# Nanobody substitutions against a Corynebacterium RelE/ParE family toxin

The target is a type II toxin-antitoxin system RelE/ParE family toxin from Corynebacterium.

Target sequence: MAEPTWSIEVFDGGNFARFYSRLDEAERTVVEVAIEHVLAPLGIDICASEWGKNLGQGLFELRIRRDIETILREFGAAERVGEVPKRWRRKRVLIRVYCTFYGQRIVLLLGGYNKLRDPSRKQEQKEIRAARSVLSAWKRE

Starting nanobody, numbered sequentially along the chain: QVQLQESGGGLVQAGGSLRLSCAVSGITVSTAIMYWYRQAPGKQRELVAIIYSSGSTEYADSAKGRFTISRDNTKNTVYLQMDNLKPEDTAVYYCNAMRKFKTYWGQGTQVTVSS

Computed backbone of the complex, before any changes:
């Protein structure tokens, strides 16, 4: 039997909703495809590959560097490539999604960062610090 | 089945006001993140406002001070109050919901602001 997929939740106290709202349609689609075909099936096991990084103290990073077509083909959903507008299939992205794992196979999305649009290392560290603060606030609940 | 139905759009003169409504069924709005977006002809869809499950709100720079997002949990409805409307506010306005990283869109309502 297939392994149960992880449930995806968004923490209102983080910045994921704002991050997501500022993506264009193709970028949102890449994020949706990566979450559906990579994060939900693998959960914390993303860290066994280039898709994930353990940032310590319960903070994790999903690293989205692949286009929609590559994700769909690599993760056994090549038949869905035709459902995506041709102009979006090969859109280049460099996106980080910050999350934690808890409970019964739950992924909590804490924030996101579009590195391609703002590539500075200083901004990336600022986003990581923000995600840690969000995680700490969630844990105190 | 989740459905979002926008209403309240129309033609209004510059300086006027409109209130848009988004009636939601199939999910409870207080458990979702609710958005208003808009799309002018030939442009990409852009954020207007967000209301979080907690009731906290955020606005795009173009909307700050003029637009107010709110919700009525007993009617399961989200609103966008638009004041001091300008011709550049002319667009189709869309309601959008996100819950458990599943997203739902309404059909949109046209807002036209004449000078």
């Amino acid at each position: 039997m297939a392994e149960p997929t992880w449930s995806i939740e968004v923490f209102d106290g983080g910045n994921f909703a704002r991050f997501y709202s500022r993506l264009d349609e193709a970028e949102r689609t890449v994020v949706e495809v990566a979450i559906e075909h990579v994060l939900a099936p693998l959960g914390i096991d993303i860290c066994a590959s280039e898709w994930g990084k353990n940032l310590g103290q319960g903070l994790f990073e999903l690293r989205i560097r692949r286009d929609i077509e590559t994700i769909l083909r690599e993760f056994g959903a090549a038949e869905r490539v035709g459902e995506v507008p041709k102009r979006w299939r090969r859109k280049r992205v460099l996106i980080r999604v910050y999350c934690t794992f808890y409970g019964q196979r739950i992924v909590l999305l804490l924030g996101g960062y579009n590195k391609l649009r703002d590539p500075s290392r200083k901004q990336e560290q600022k986003e990581i610090r923000a995600a840690r603060s969000v995680l700490s606030a969630w844990k105190r609940e | 089945q989740v459905q979002l139905q926008e209403s309240g759009g129309g033609l209004v003169q510059a300086g006027g006001s409109l209130r848009l409504s988004c009636a939601v069924s199939g999910i409870t709005v207080s458990t979702a993140i609710m958005y208003w977006y808009r799309q002018a002809p030939g442009k990409q869809r852009e954020l207007v406002a967000i209301i979080y499950s907690s009731g906290s709100t955020e606005y795009a720079d173009s909307a700050k001070g003029r637009f107010t997002i709110s919700r009525d949990n007993t009617k399961n409805t989200v609103y966008l109050q638009m004041d001091n409307l300008k011709p550049e506010d002319t667009a189709v306005y869309y309601c959008n919901a996100m819950r458990k990283f599943k997203t739902y869109w309404g059909q949109g309502t046209q807002v036209t602001v004449s000078s």

All structures and binding changes here are computed predictions, not measurements.

1. Ile33Asn + Glu58Asp + Phe101Arg makes the modelled interaction much weaker than in the starting design. The nanobody's Ile33 originally rests against target Val10 and Ala17, its Glu58 forms a salt bridge with target Arg18, and its Phe101 lies among target Ile8, Phe16, Tyr20, Glu32 and Ile35. The variant has no reliable placement. Putting polar or charged groups against largely hydrophobic surfaces probably hurts, and the shorter aspartate may not reach its partner.

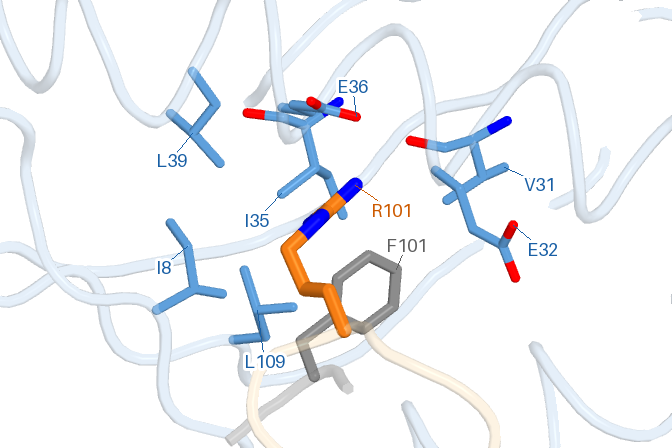
Phe101Arg laid onto the earlier pose near target Ile8, Glu32 and Ile35, with the old side chain gray, the new one orange and target residues blue. Here and below, any dashes link polar atoms that lie close in one sampled model; only those that persist from model to model count as bonds in the text.

2. With Tyr35Thr + Ser53Lys + Glu58Asn, the modelled interaction weakens sharply. In CDR1, Tyr35 hydrogen-bonds to the backbone of target Ala17 and touches target Ser21, a span threonine is unlikely to cover. In CDR2, Ser53 hydrogen-bonds to target Asp12, and Glu58 supplies a charge that asparagine lacks. Any of these changes could explain why the variant's position is uncertain.

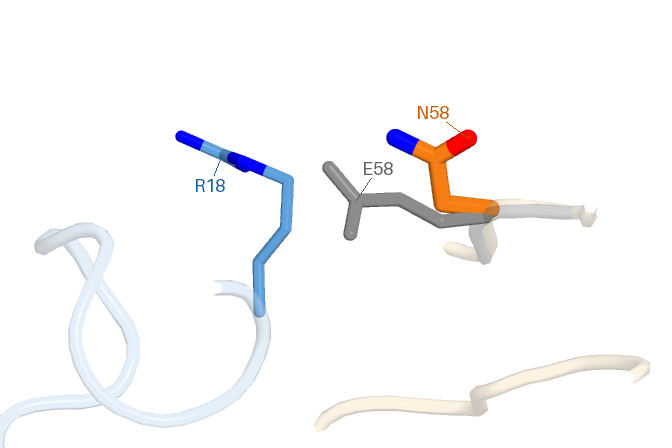
Glu58Asn laid onto the earlier pose beside target Arg18.

3. Ile33Asn + Ser53Asn also gives a much weaker modelled interaction, with no dependable binding geometry. Asparagine can hydrogen-bond, but it is bulkier than the serine facing target Asp12. At nanobody position 33, it offers an amide where target Val10 and Ala17 previously met a hydrocarbon.

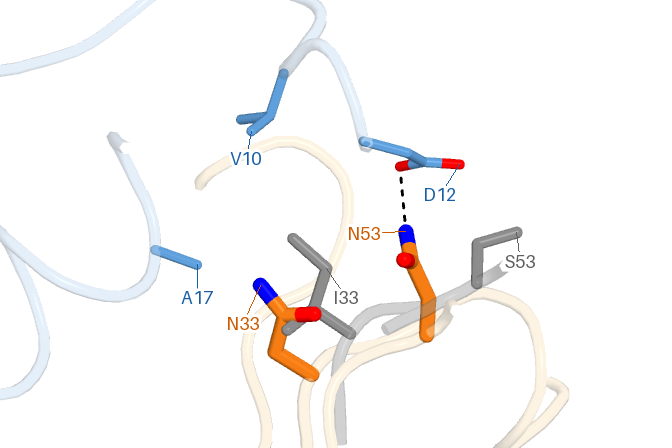
Ile33Asn and Ser53Asn with target Val10, Asp12 and Ala17.

4. Ser53Arg + Lys100Ile weakens the modelled interaction greatly. Lys100, in CDR3, only grazes target Ile8, so it has little direct contact to lose. Arginine might seem a natural partner for target Asp12, yet no convincing complex forms. One possibility is that nanobody position 53 has too little room for it.

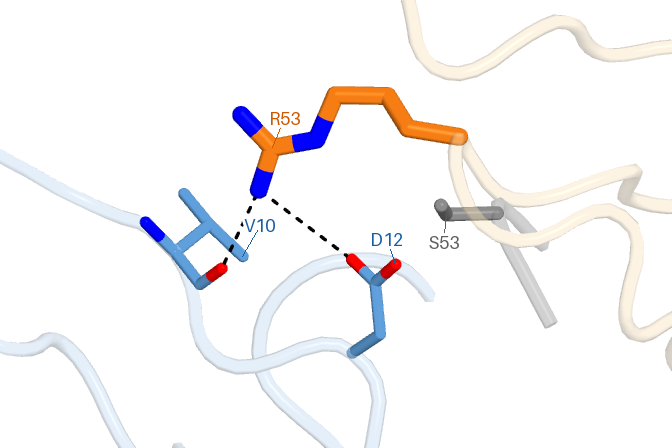
Ser53Arg with target Val10 and Asp12.

5. The modelled interaction is far weaker with Ser53Arg + Met98Phe + Lys100His, and the nanobody's placement is again unresolved. Met98, in CDR3, lies against target Tyr20, where a rigid ring may fit less easily than flexible methionine. Because Ser53Arg recurs, this design says little about the CDR3 substitutions themselves.

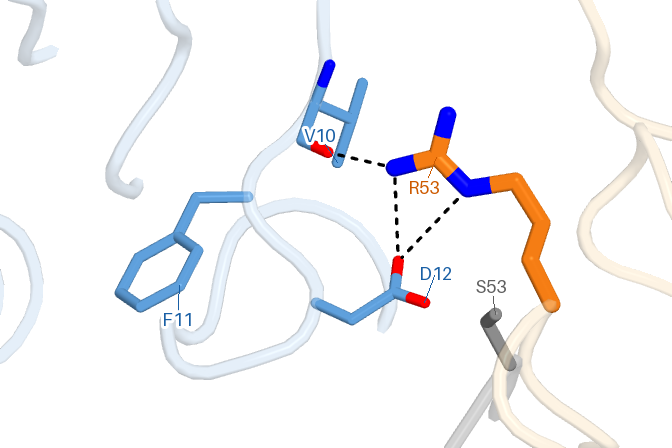
Ser53Arg with target Val10, Phe11 and Asp12.

6. Tyr35Phe + Tyr52Phe + Glu58Lys leaves the modelled interaction much weaker, without a trustworthy pose. Both nanobody tyrosines keep their rings but lose their hydroxyls. Tyr52 lies against target Asp12 and Ala17, while Tyr35 needs its hydroxyl for a side-chain hydrogen bond to the target backbone. Lysine also turns the attraction to target Arg18 into a likely repulsion.

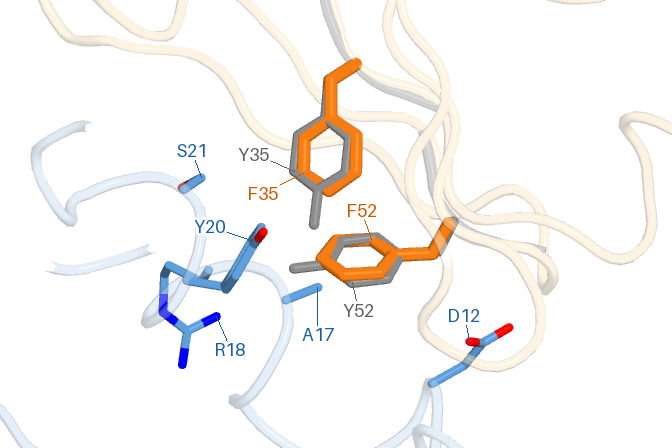
Tyr52Phe and Tyr35Phe laid onto the earlier pose near target Asp12, Ala17 and Ser21.

7. Tyr35Lys + Ser53Phe + Phe101Leu causes a large weakening of the modelled interaction. Leucine stays hydrophobic but may cover less of the patch around target Ile8, Phe16 and Ile35. The other substitutions remove the tyrosine that meets target Ala17 and put a bulky ring beside target Asp12. With no settled pose, their effects cannot be separated.

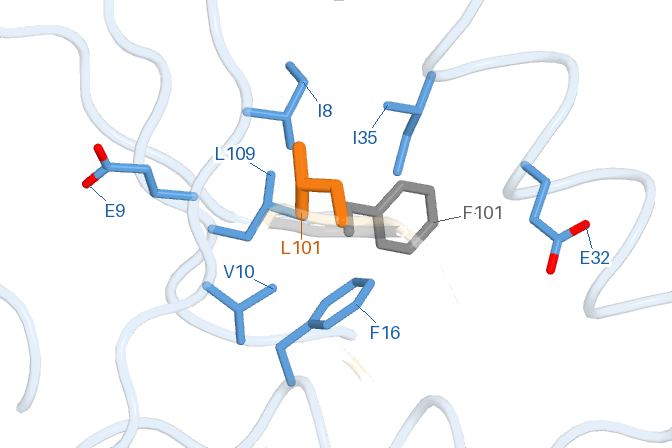
Phe101Leu laid onto the earlier pose among target Ile8, Phe16, Ile35 and Leu109.

8. With Glu58Gln + Tyr59Phe, the modelled interaction gets stronger. Gln58 trades the salt bridge to target Arg18 for a hydrogen bond to the backbone of target Gly14. Neighboring position 59, previously without a steady contact, now hydrogen-bonds to Arg18 through its own backbone. The nanobody's Tyr35 and Ile50 gain packing against target Ala17, and a hydrogen bond to target Asp12 passes from Ser53 to Ser54. This suggests that CDR2 settles differently, though neither substitution can take the credit alone. Both enter the working design.

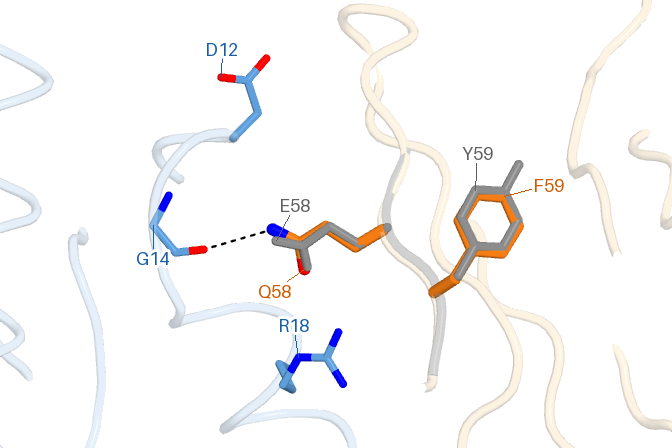
Glu58Gln and Tyr59Phe near target Asp12, Gly14 and Arg18, with the old binder laid onto the new pose.

9. Against this new working design, Tyr52Phe + Ser54Val makes the modelled interaction much weaker and leaves the pose in doubt. Valine cannot replace the side-chain hydrogen bond from Ser54 to target Asp12, and phenylalanine removes another hydroxyl nearby. Surrounding a carboxylate with nonpolar groups is a plausible cost.

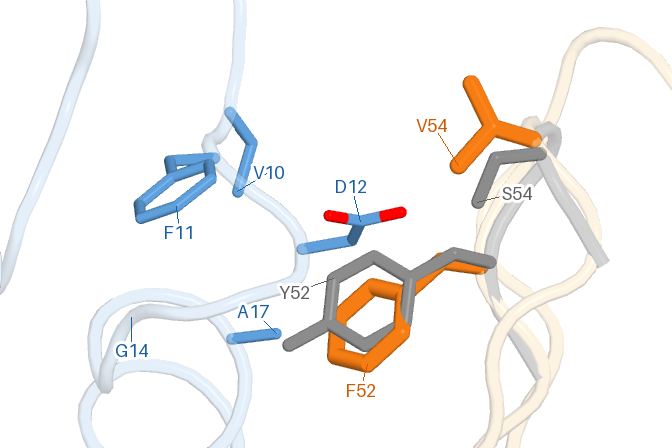
Tyr52Phe and Ser54Val laid onto the earlier pose near target Asp12, Gly14 and Ala17.

10. Tyr52Thr + Ser53Gly + Arg99Tyr strengthens the modelled interaction. Where Tyr52 only packed against target Asp12 and Ala17, Thr52 both touches Asp12 and hydrogen-bonds to it. Gly53 just brushes Asp12, and CDR3 position 99 has no steady contact before or after. The nanobody's Ser54 adds packing and a backbone hydrogen bond to Asp12, and its Tyr35 reaches target Tyr20. In exchange, Ser56 lets go of Asp12 and Ile33 leaves target Val10. Smaller residues may help CDR2 close around the aspartate. All three substitutions are carried forward.

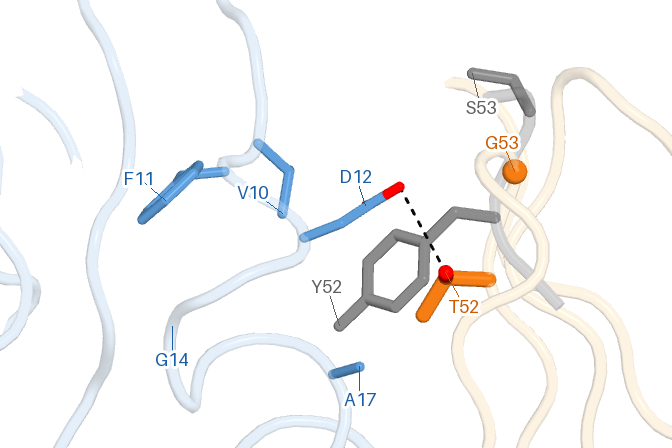
Tyr52Thr and Ser53Gly near target Val10, Asp12 and Ala17.

11. Thr52Arg + Gln58Ala sharply weakens the modelled interaction, and no clear pose emerges. Gln58 only skims target Gly14 and Arg18 in the working design, whereas Thr52 hydrogen-bonds to target Asp12. Arginine has the complementary charge, but its long side chain may place that charge poorly. Losing the glutamine could also matter.

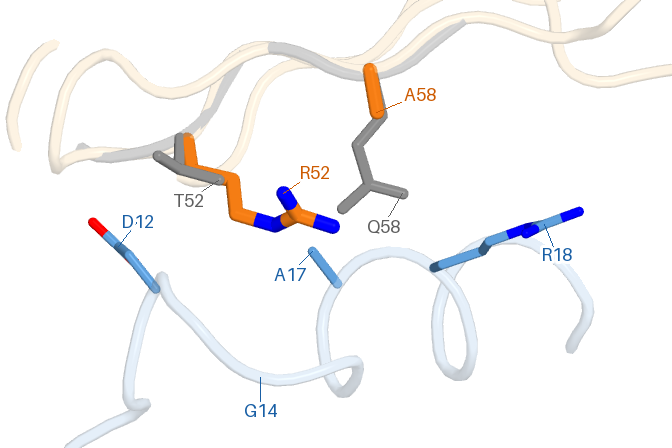
Thr52Arg and Gln58Ala laid onto the earlier pose near target Asp12, Gly14 and Arg18.

12. Gly53Glu + Asn96Tyr + Thr103Ile yields a much weaker modelled interaction. Glu53 brings a negative charge close to target Asp12. In CDR3, Asn96 and Thr103 both lose their hydrogen bonds to target Arg28: Tyr96 finds no steady partner, and Ile103 only packs against Arg28 and target Tyr20. Framework Tyr37 loses its bond to Arg28 too, while the nanobody's Tyr35 slips off Tyr20 and its Leu47 off target Ser21. A new backbone hydrogen bond from Phe101 to Tyr20 apparently cannot offset the repulsion and lost contacts.

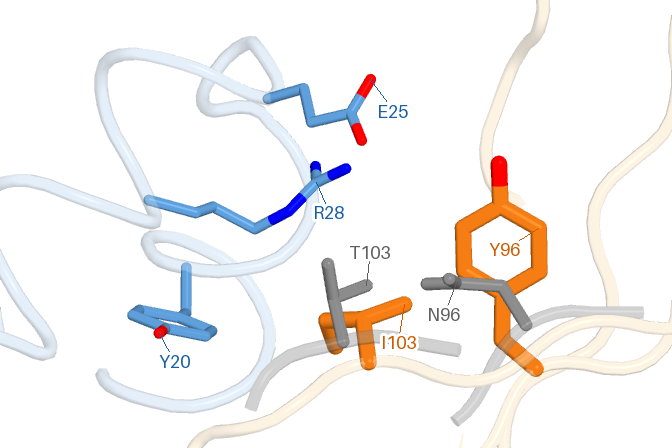
Thr103Ile and Asn96Tyr with target Tyr20, Glu25 and Arg28.

13. Ile33Val + Thr52Asn leaves the modelled interaction about the same. Valine preserves the packing against target Ala17. Asparagine still touches target Asp12, with its hydrogen bond now going to that residue's backbone. Each position keeps its role, which probably explains the tolerance. The working design retains Ile33 and Thr52.

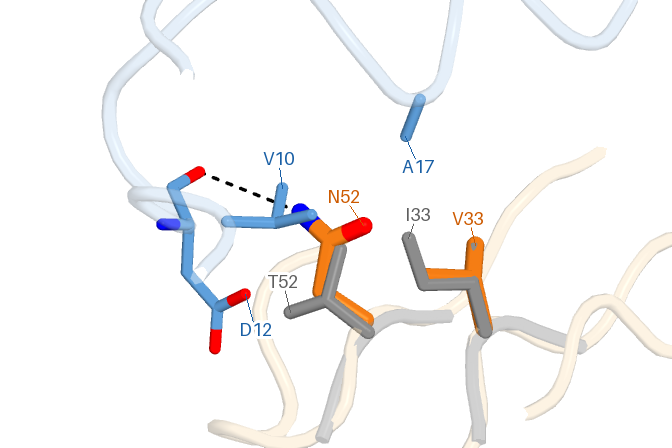
Thr52Asn and Ile33Val with target Val10, Asp12 and Ala17.

14. With Ile33Val + Tyr35Val + Met98Ala, the modelled interaction becomes far weaker and the complex is poorly defined. Since Ile33Val was just tolerated, suspicion falls on the other substitutions. The nanobody's Tyr35 covers target Ala17, Tyr20 and Ser21, and its Met98 meets target Phe16 and Tyr20. Shortening both probably hollows out the interface, besides removing the tyrosine's hydrogen bond.

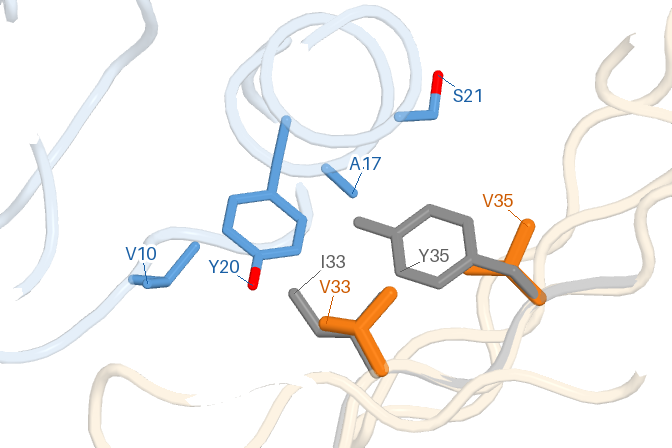
Ile33Val and Tyr35Val laid onto the earlier pose near target Ala17, Tyr20 and Ser21.

15. Ile33Leu + Gly53Arg + Asn96Gly greatly weakens the modelled interaction. Leucine changes the branching against target Ala17, and glycine removes the side chain that bonds to target Arg28. No reliable pose is available to distinguish the causes, but arginine at nanobody position 53 again accompanies a loss, consistent with limited room near target Asp12.

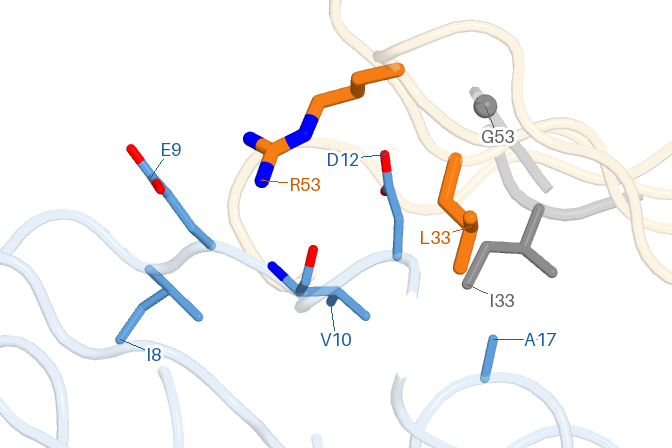
Gly53Arg and Ile33Leu near target Val10, Asp12 and Ala17.

16. Tyr35Gly + Ser54Glu + Phe101Trp makes the modelled interaction much weaker, with no firm placement. Glycine strips away the tyrosine ring, and glutamate replaces a hydrogen-bond donor to target Asp12 with a like charge. Phe101 nestles among target Ile8, Val10, Phe16, Glu32, Ile35 and Leu109 in the working design. Tryptophan may not fit there, although the other substitutions could explain the loss by themselves.

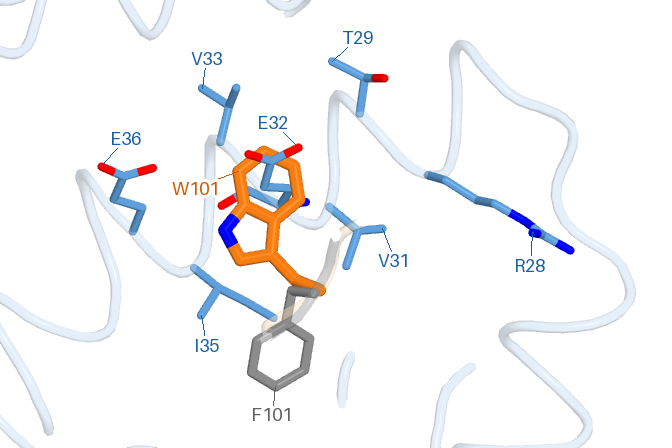
Phe101Trp laid onto the earlier pose near target Glu32, Ile35 and Glu36.

17. The modelled interaction gets stronger with Thr52His + Asn96Asp + Lys102Arg. Asp96 turns a hydrogen bond with target Arg28 into a salt bridge. Arg102, also in CDR3, keeps the lysine's salt bridge to target Glu32 and adds one to target Glu36, though it remains near the like charge of target Arg80. His52 packs against target Asp12 without threonine's hydrogen bond. The nanobody's Ile33 regains target Val10, Ser56 touches Asp12, and Gln58 again bonds to target Gly14. Meanwhile, Ser54 loses some contact with Asp12, and Tyr37 loses a bond to the backbone of target Ser21. Better charge pairing is a plausible source of the gain, and all three substitutions are kept.

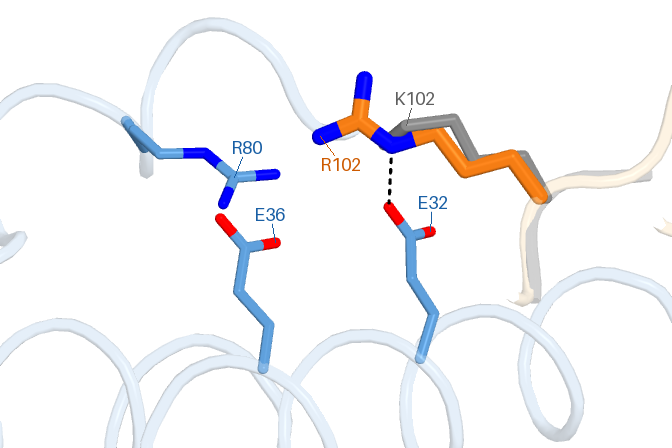
Lys102Arg with target Glu32, Glu36 and Arg80.

Design 17 is the best overall, with a confidently predicted interface and a much stronger modelled interaction than the starting nanobody. Relative to the start, it carries Tyr52His + Ser53Gly + Glu58Gln + Tyr59Phe + Asn96Asp + Arg99Tyr + Lys102Arg.

Final sequence: QVQLQESGGGLVQAGGSLRLSCAVSGITVSTAIMYWYRQAPGKQRELVAIIHGSGSTQFADSAKGRFTISRDNTKNTVYLQMDNLKPEDTAVYYCDAMYKFRTYWGQGTQVTVSS

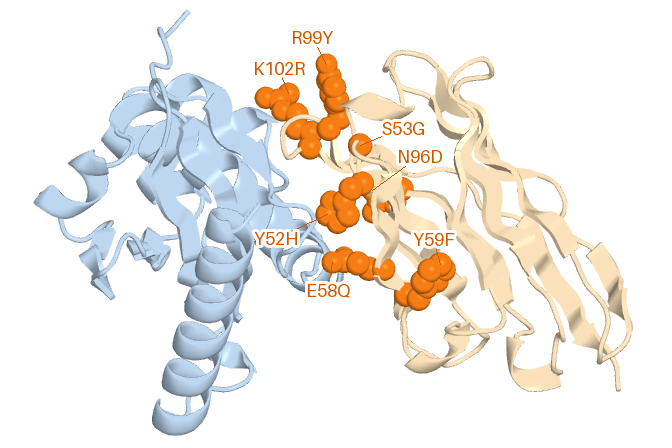
The whole final complex, with the target pale blue, the binder pale orange and side chains that differ from the start shown as orange spheres.

What does this target want from a binder? The substitutions all came in groups, so the preferences at single positions are inferences. The predictions favor keeping the nanobody's Phe101 in the hydrophobic patch around target Ile8, Phe16 and Ile35, with Met98 against target Phe16 and Tyr20. They also favor Tyr35, whose ring and hydroxyl both engage target Ala17, and isoleucine or valine at position 33. Every design that replaces Tyr35, Met98 or Phe101 is predicted to bind much more weakly.

Around target Asp12, the predictions favor serines at nanobody positions 54 and 56, a minimal residue at 53, and histidine, threonine or asparagine at 52. Larger residues at 53, valine or glutamate at 54, and phenylalanine or arginine at 52 appear only in designs with weaker modelled interactions and are best avoided. Nearby, Gln58 and Phe59 provide backbone-mediated hydrogen bonds with target Gly14 and Arg18.

Charge looks most useful in CDR3, where the predictions favor an acid at position 96 facing target Arg28 and arginine at 102 facing target Glu32 and Glu36. They also favor keeping the hydrogen bonds from the nanobody's Tyr37 to target Arg28 and from its Thr103 to target Tyr20.